Substitutions in a nanobody designed against a CopG ribbon-helix-helix protein

The target was the ribbon-helix-helix protein CopG domain-containing protein, or possibly one domain of it.

Target sequence: MTSDARFVIISGQESLSDLHEMLLDVDRHLKLSRFALVTLLRRYLEDHISAEGVVDLMEALEMNERVNVDTPRDVGINDVLFELANPEINGDLTKAKALSLIKTLSSKGDGG

Starting nanobody, numbered sequentially like the target: QVQLVESGGGLVQAGGSLRLSCAASGRTFSLYTMAWFRQAPGKEREFVAAVRLSGRTYYADSVKGRFTISRDNAKNTVFLQMNSLKPEDTAVYYCAALQAFGSGLTEEEAAYWGQGTQVTVSS

The predicted pose of the binder on its target:
């Protein structure tokens, strides 16, 4: 648990090069939200990031101890990370899957 | 900044084996797809093998079953085990770090290159 004001919010709109540099920065703590995931999936739908690129990025986010997924109440973020980082288990990313995940992440139950 | 240094090349008879190593310095190894390319005299550089962040490996059809790529993130090293070598495998072998989160396994995706190590397979 941390109240560290040094968290940097991953918006999902960063260039792939900037995202890479953020993940390499050992002094930086990062926060990942549902909005950022939706944004990254939209970029995949727009052919700005390949399926393979999404897999690598999700793996990098999942493995990095300095990346904080917001709250325990938002278990959907962790499920989406697992789904996307493990195509050998969960099937390849497709545009249909991306649309389904965006819908789920955007319509999160209650209070959306 | 990344520096990649290949080693392990040399002269070997057909049917023999060599193990190439690529040592990375700087802070690049853990978040790149690492790959080997090769260039024979008078030919274009071609893809040989890659290992992505996930550990998933890819091979050119010409080397499948004979070559094995692996990585050791703790040592910042990638390896290419080359078995059952043929004269057609004679080339300069290059280690490359491919652009993070990129879509392909082409030399256009390479952000950093090593200097190359010569492999010569005699009949």

However plausible, the structures and binding effects described here were all computed, and none was measured.

The first mutant changed binder glycine 102 to serine in CDR3, where the glycine grazed target Ser50. According to the model, this likely had no effect on binding, and the starting design remained the running best. Ser102 formed no lasting contact, so its hydroxyl apparently found no partner.

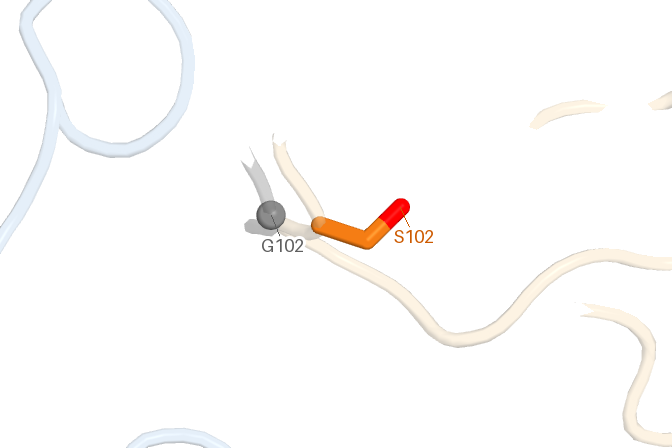
Glycine 102 to serine, with no target residue near enough to draw; close-ups show the old side chain in gray, the new one in orange and target residues in blue. Only one of the repeated predictions is pictured each time, with dashes for its possible hydrogen bonds; the text counts only contacts that most of the models share.

In CDR2, binder Arg52 formed a salt bridge with target Asp56. When arginine 52 to lysine was introduced, the predicted complex was about as tight as before, and the substitution was not kept. Lys52 bridged to both Glu52 and Asp56 of the target, and binder Leu53 gained contact with target Ala60. Either positive side chain seemed to suit this acidic patch.

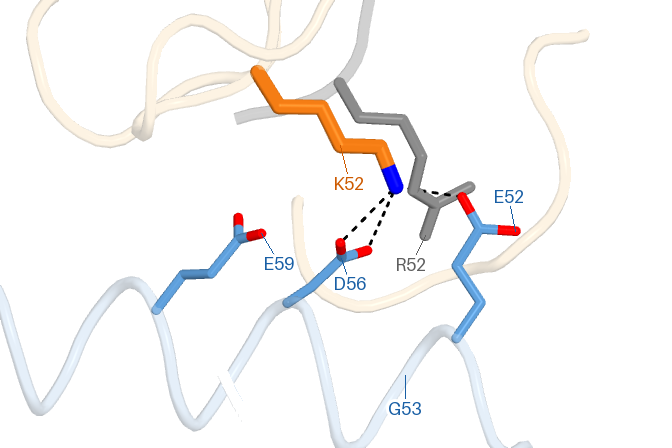
Arginine 52 to lysine, with target Glu52, Gly53, Asp56 and Glu59.

Binder Leu31, in CDR1, rested against Leu23 and Leu24 on a target helix. In the leucine 31 to glutamine mutant, the modelled interaction was weakened, so leucine stayed. The mutant could not be placed reliably on the target. A polar amide was probably a poor replacement for a hydrocarbon side chain beside two leucines.

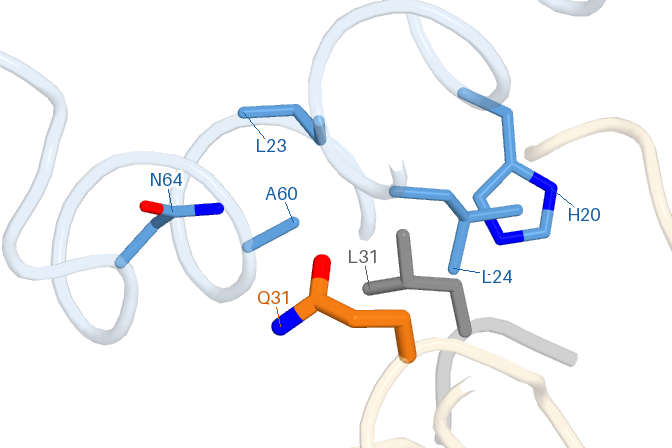
Leucine 31 to glutamine, with target His20, Leu23, Leu24, Ala60 and Asn64.

Binder Gly102, with its faint contact to target Ser50, was changed again. Predicted binding after glycine 102 to isoleucine was better than that of the running best, and the mutant took its place. Ile102 brushed target Leu16, Ser50 and Gly53. Elsewhere, binder Arg27 gained a salt bridge with target Glu21, and binder Arg52 packed against target Asp56. The benefit may have come from added nonpolar surface or from these adjustments further away.

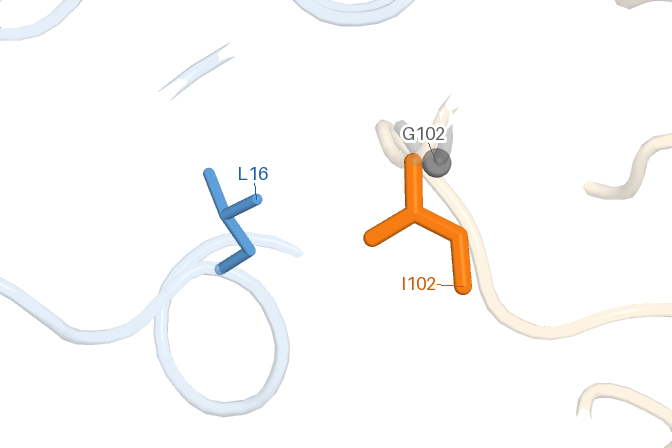
Glycine 102 to isoleucine, with target Leu16.

Binder Leu53, in CDR2, lay against target Asp56. Introducing leucine 53 to arginine sharply lowered the predicted affinity, and the mutant was discarded. No dependable binding geometry emerged. Although a positive charge might appear suited to an aspartate, the position seemed to depend on the nonpolar shape of leucine.

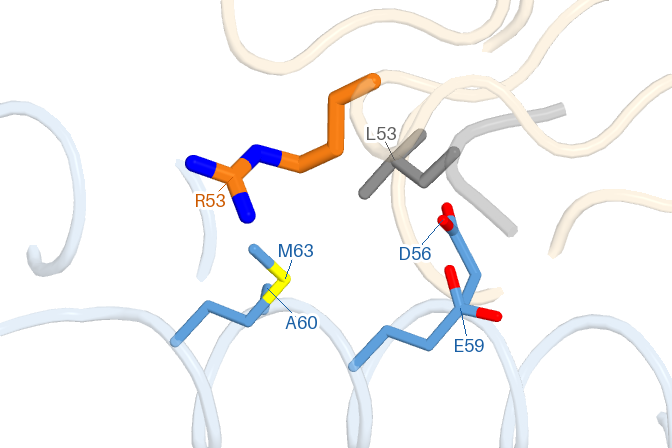
Leucine 53 to arginine, with target Asp56, Glu59, Ala60 and Met63.

The next mutant combined tyrosine 58 to glutamate in CDR2 with phenylalanine 101 to tyrosine in CDR3. Binder Tyr58 had only grazed target Glu52, whereas Phe101 sat among target Leu16, Leu19, His20, Leu23, Asp56, Leu57 and Ala60. Against the running best, computed binding was far worse, and both substitutions were dropped. The position of the binder became uncertain. A hydroxyl in a largely hydrophobic pocket could have been costly, as could a negative charge near target Glu52, but the two effects were not separated.

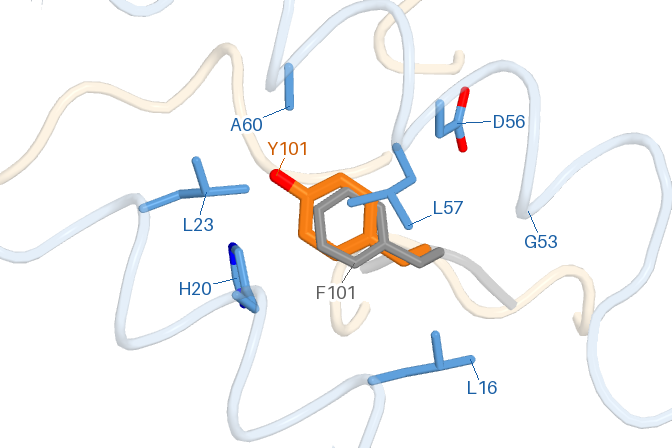
Phenylalanine 101 to tyrosine, overlaid on the earlier design's pose, with target Leu16, His20, Leu23, Gly53, Asp56, Leu57 and Ala60.

Serine 103 to isoleucine replaced a binder CDR3 residue that packed against target Glu52. The model indicated that this likely diminished binding by a wide margin, so serine was retained. There was no trustworthy complex from which to read new contacts. A larger, branched, nonpolar side chain may have crowded the glutamate and shielded it from water.

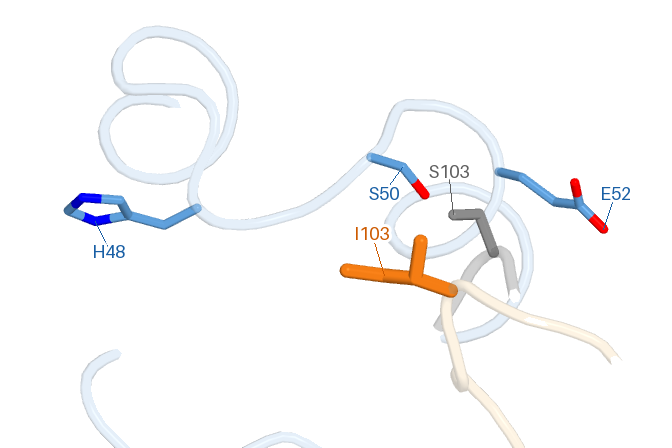
Serine 103 to isoleucine, with target His48, Ser50 and Glu52.

Binder Ser54, in CDR2, made only light contact with target Val55 and Asp56. With serine 54 to tyrosine introduced, the modelled complex was essentially no different in strength, and the running best stood. Tyr54 packed against target Val55, Asp56 and Glu59, while binder Tyr32 lost its contact with target Leu24. The gain in one loop may have been offset by the loss in another.

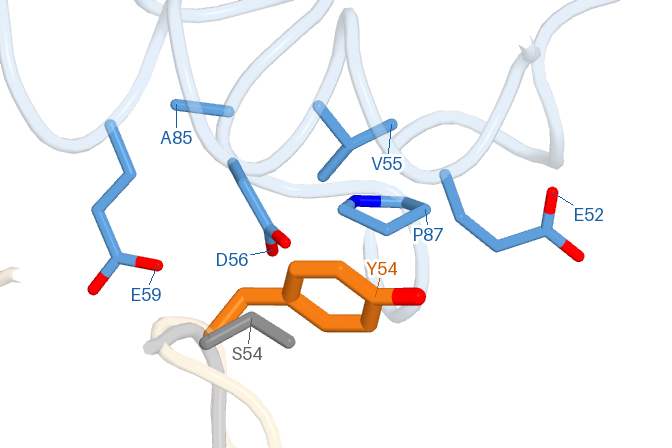
Serine 54 to tyrosine, with target Glu52, Val55, Asp56, Glu59, Ala85 and Pro87.

Another mutant changed binder leucine 53 to threonine, again replacing the side chain that lay against target Asp56. The predicted interaction was greatly weakened, and leucine was kept. The binder had no well-defined placement on the target. Since both a long charged residue and a short polar one fared badly, the site probably required the size and hydrophobicity of leucine.

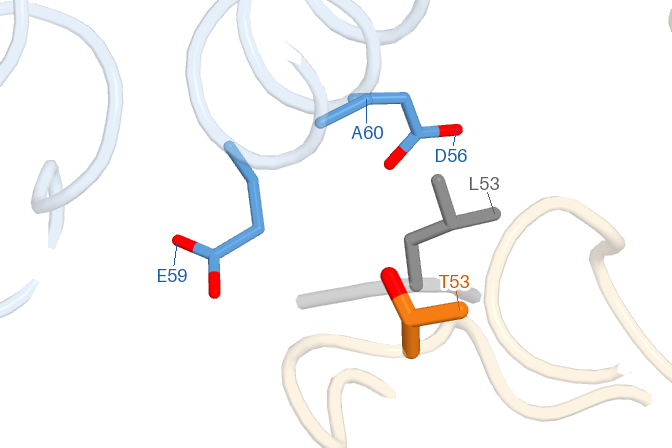
Leucine 53 to threonine, overlaid on the earlier design's pose, with target Asp56, Glu59 and Ala60.

Binder Gly104, in CDR3, had no persistent contact with the target. After glycine 104 to proline, computed binding was worse than that of the running best, which was unchanged. The mutant's binding geometry was uncertain, and contacts did not explain the loss. Proline restricts the backbone and may have prevented a loop shape that glycine allowed.

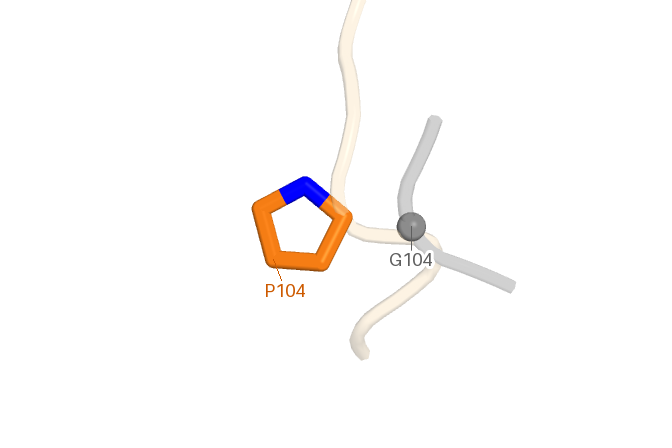
Glycine 104 to proline, with no target residue near enough to draw.

Arginine 27 to isoleucine in CDR1 was paired with serine 103 to phenylalanine in CDR3. Binder Arg27 had formed a salt bridge with target Glu21 and packed against Leu24, and binder Ser103 had lain against target Glu52. Introducing the pair strongly lowered the expected affinity, and neither was carried forward. No reliable complex was obtained. Bulk at position 103 was a plausible cause, given the isoleucine result there, but removal of the Arg27 charge could also have contributed.

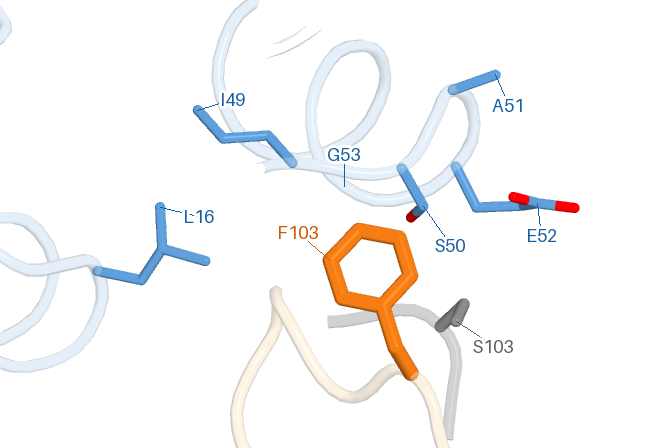
Serine 103 to phenylalanine, overlaid on the earlier design's pose, with target Leu16, Ile49, Ser50, Ala51, Glu52 and Gly53.

A further mutant carried serine 30 to threonine and phenylalanine 101 to leucine. Binder Ser30, in CDR1, had skimmed target Met63, and Phe101 had filled the leucine-rich pocket between the target's helices. Relative to the running best, predicted binding was far worse, and the mutant was set aside. Its placement on the target was unresolved. Leucine may have been too small to fill the space left by the aromatic ring, although an effect of Thr30 could not be excluded.

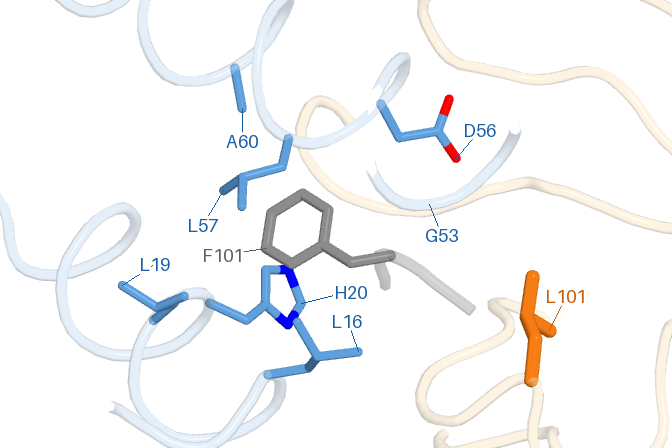
Phenylalanine 101 to leucine, overlaid on the earlier design's pose, with target Leu16, Leu19, His20, Gly53, Asp56, Leu57 and Ala60.

Serine 54 to glycine removed the binder side chain that lightly touched target Val55 and Asp56. By the model's account, this likely enhanced binding, and the mutant became the running best. Gly54 only grazed target Glu59, so contacts did not account for the gain. As the extra packing of tyrosine had brought no benefit, backbone freedom in the CDR2 turn may have mattered more than side-chain contact.

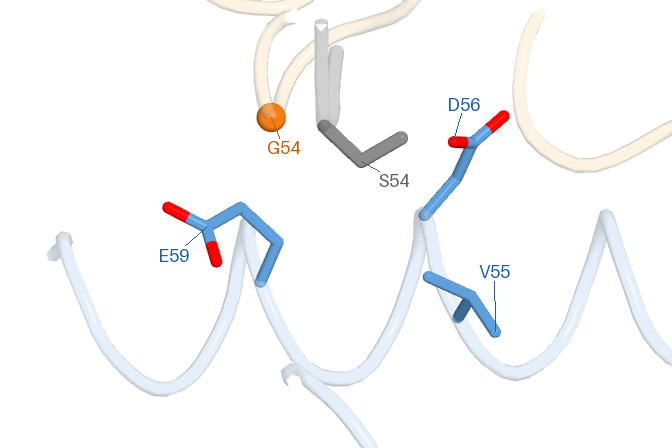
Serine 54 to glycine, with target Val55, Asp56 and Glu59.

Two CDR3 substitutions followed together: alanine 100 to threonine and isoleucine 102 to glycine, which restored the starting residue. Binder Ala100 had packed against target His20, and Ile102 had by then brushed target Leu16, Ser50, Gly53 and Asp56. When both were introduced, the predicted complex was tighter, and this mutant became the running best. Thr100 kept the His20 contact and hydrogen-bonded to the backbone of target Leu16, while the backbone of Gly102 hydrogen-bonded to target Asp56. These bonds may have anchored the loop on both sides of Phe101 and outweighed the earlier benefit of isoleucine. Neither substitution could be credited alone.

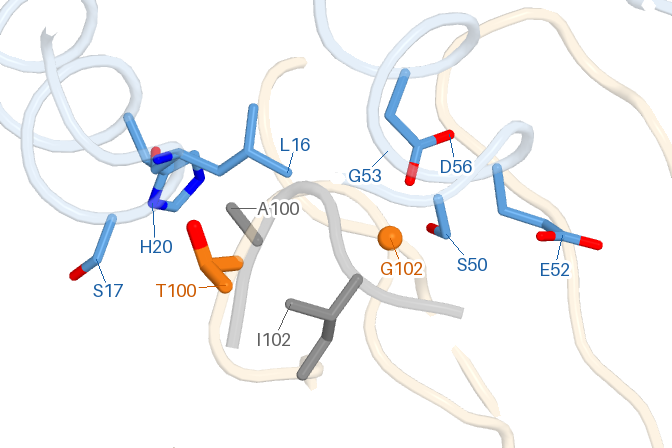
Isoleucine 102 to glycine and alanine 100 to threonine, with target Leu16, Ser17, His20, Ser50, Glu52, Gly53 and Asp56.

At this stage, binder Leu31 packed against target Leu23, Leu24 and Ala60, and its backbone hydrogen-bonded to His20. In the leucine 31 to isoleucine mutant, the modelled interaction was preserved, and the running best was not replaced. Ile31 kept those contacts and also packed against His20. Binder Thr100 lost its His20 packing and gained a hydrogen bond to the backbone of target Ser17. Together with the glutamine result, this suggested that hydrophobicity mattered more at position 31 than exact branching.

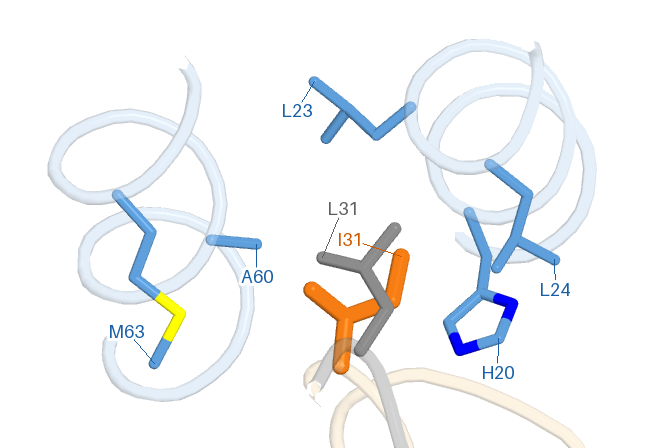
Leucine 31 to isoleucine, with target His20, Leu23, Leu24, Ala60 and Met63.

Binder Thr33, in CDR1, sat at the margin of contact with target Asp56. Following threonine 33 to aspartate, predicted binding was far worse than that of the running best, so threonine remained. The model could not settle on a bound arrangement. The new carboxylate probably repelled target Asp56 and may have competed for the binder arginines that paired with it.

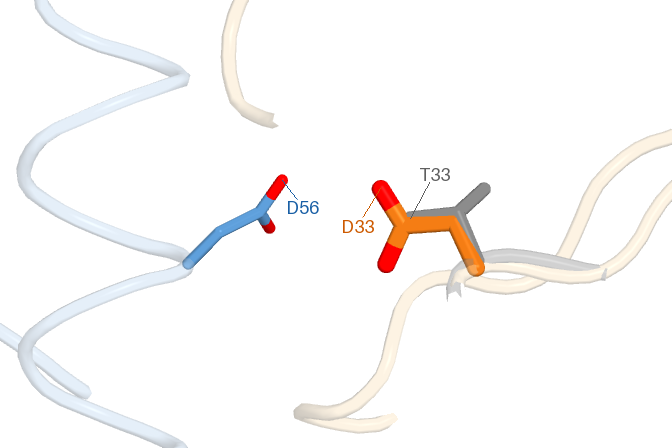
Threonine 33 to aspartate, overlaid on the earlier design's pose, with target Asp56.

Binder Arg56, in CDR2, packed against target Val55 and formed a salt bridge with target Asp56. Introducing arginine 56 to threonine left the predicted affinity about the same, and the substitution was not adopted. Thr56 lost both interactions and only grazed target Pro87. The salt bridge was apparently dispensable, perhaps because binder Arg52 already paired with the same aspartate.

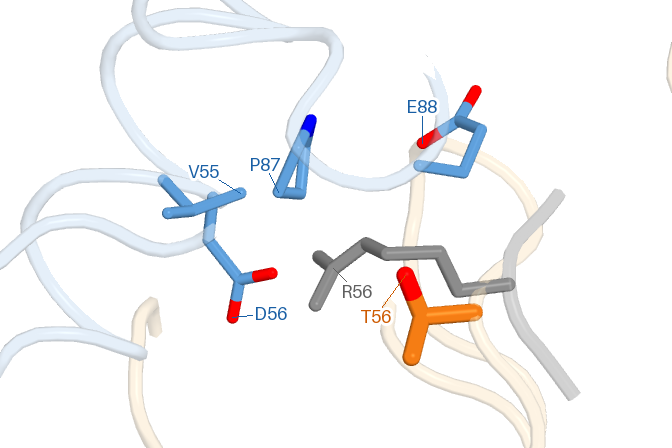
Arginine 56 to threonine, with target Val55, Asp56, Pro87 and Glu88.

The best design overall was the mutant that introduced Thr100 and restored Gly102. It differed from the start only by serine 54 to glycine and alanine 100 to threonine. Its predicted binding was far better than that of the starting nanobody, and its interface was modelled with confidence.

Final sequence: QVQLVESGGGLVQAGGSLRLSCAASGRTFSLYTMAWFRQAPGKEREFVAAVRLGGRTYYADSVKGRFTISRDNAKNTVFLQMNSLKPEDTAVYYCAALQTFGSGLTEEEAAYWGQGTQVTVSS

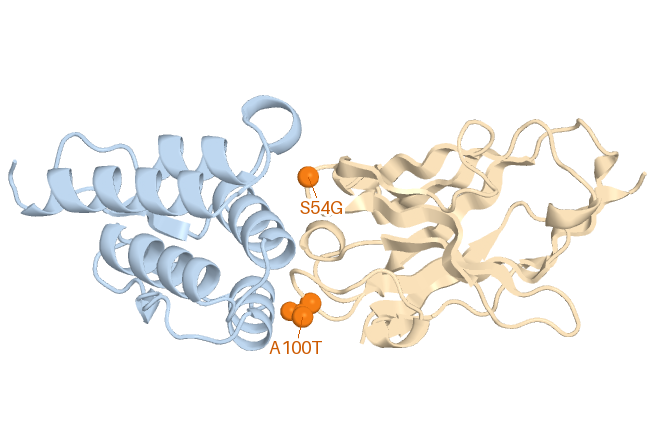
The whole final complex, with the target in pale blue, the binder in pale orange and the side chains that differ from the start as orange spheres.

Overall, the predictions favored a hydrophobic center bordered by hydrogen bonds and positive charge. Binder Phe101 occupied the pocket lined by target Leu16, Leu19, Leu23, Leu57 and Ala60, and appeared best left alone, although it was only ever replaced alongside another residue. Thr100 and Gly102 were favored as a pair beside it, bonding to the target's Leu16 backbone and to Asp56. Position 31 called for leucine or isoleucine against target Leu23 and Leu24, with Tyr32 packing nearby on His20 and Leu24. Position 53 called for leucine against target Asp56 and Ala60.

Around this center, the predictions favored arginine or lysine at binder position 52, facing target Glu52 and Asp56, and glycine at position 54. The best design also retained Arg27 opposite target Glu21, whereas binder Arg56 was replaceable. They disfavored polar or charged replacements for Leu31 and Leu53, a negative charge at position 33, bulky hydrophobic residues in place of Ser103, and proline in place of Gly104.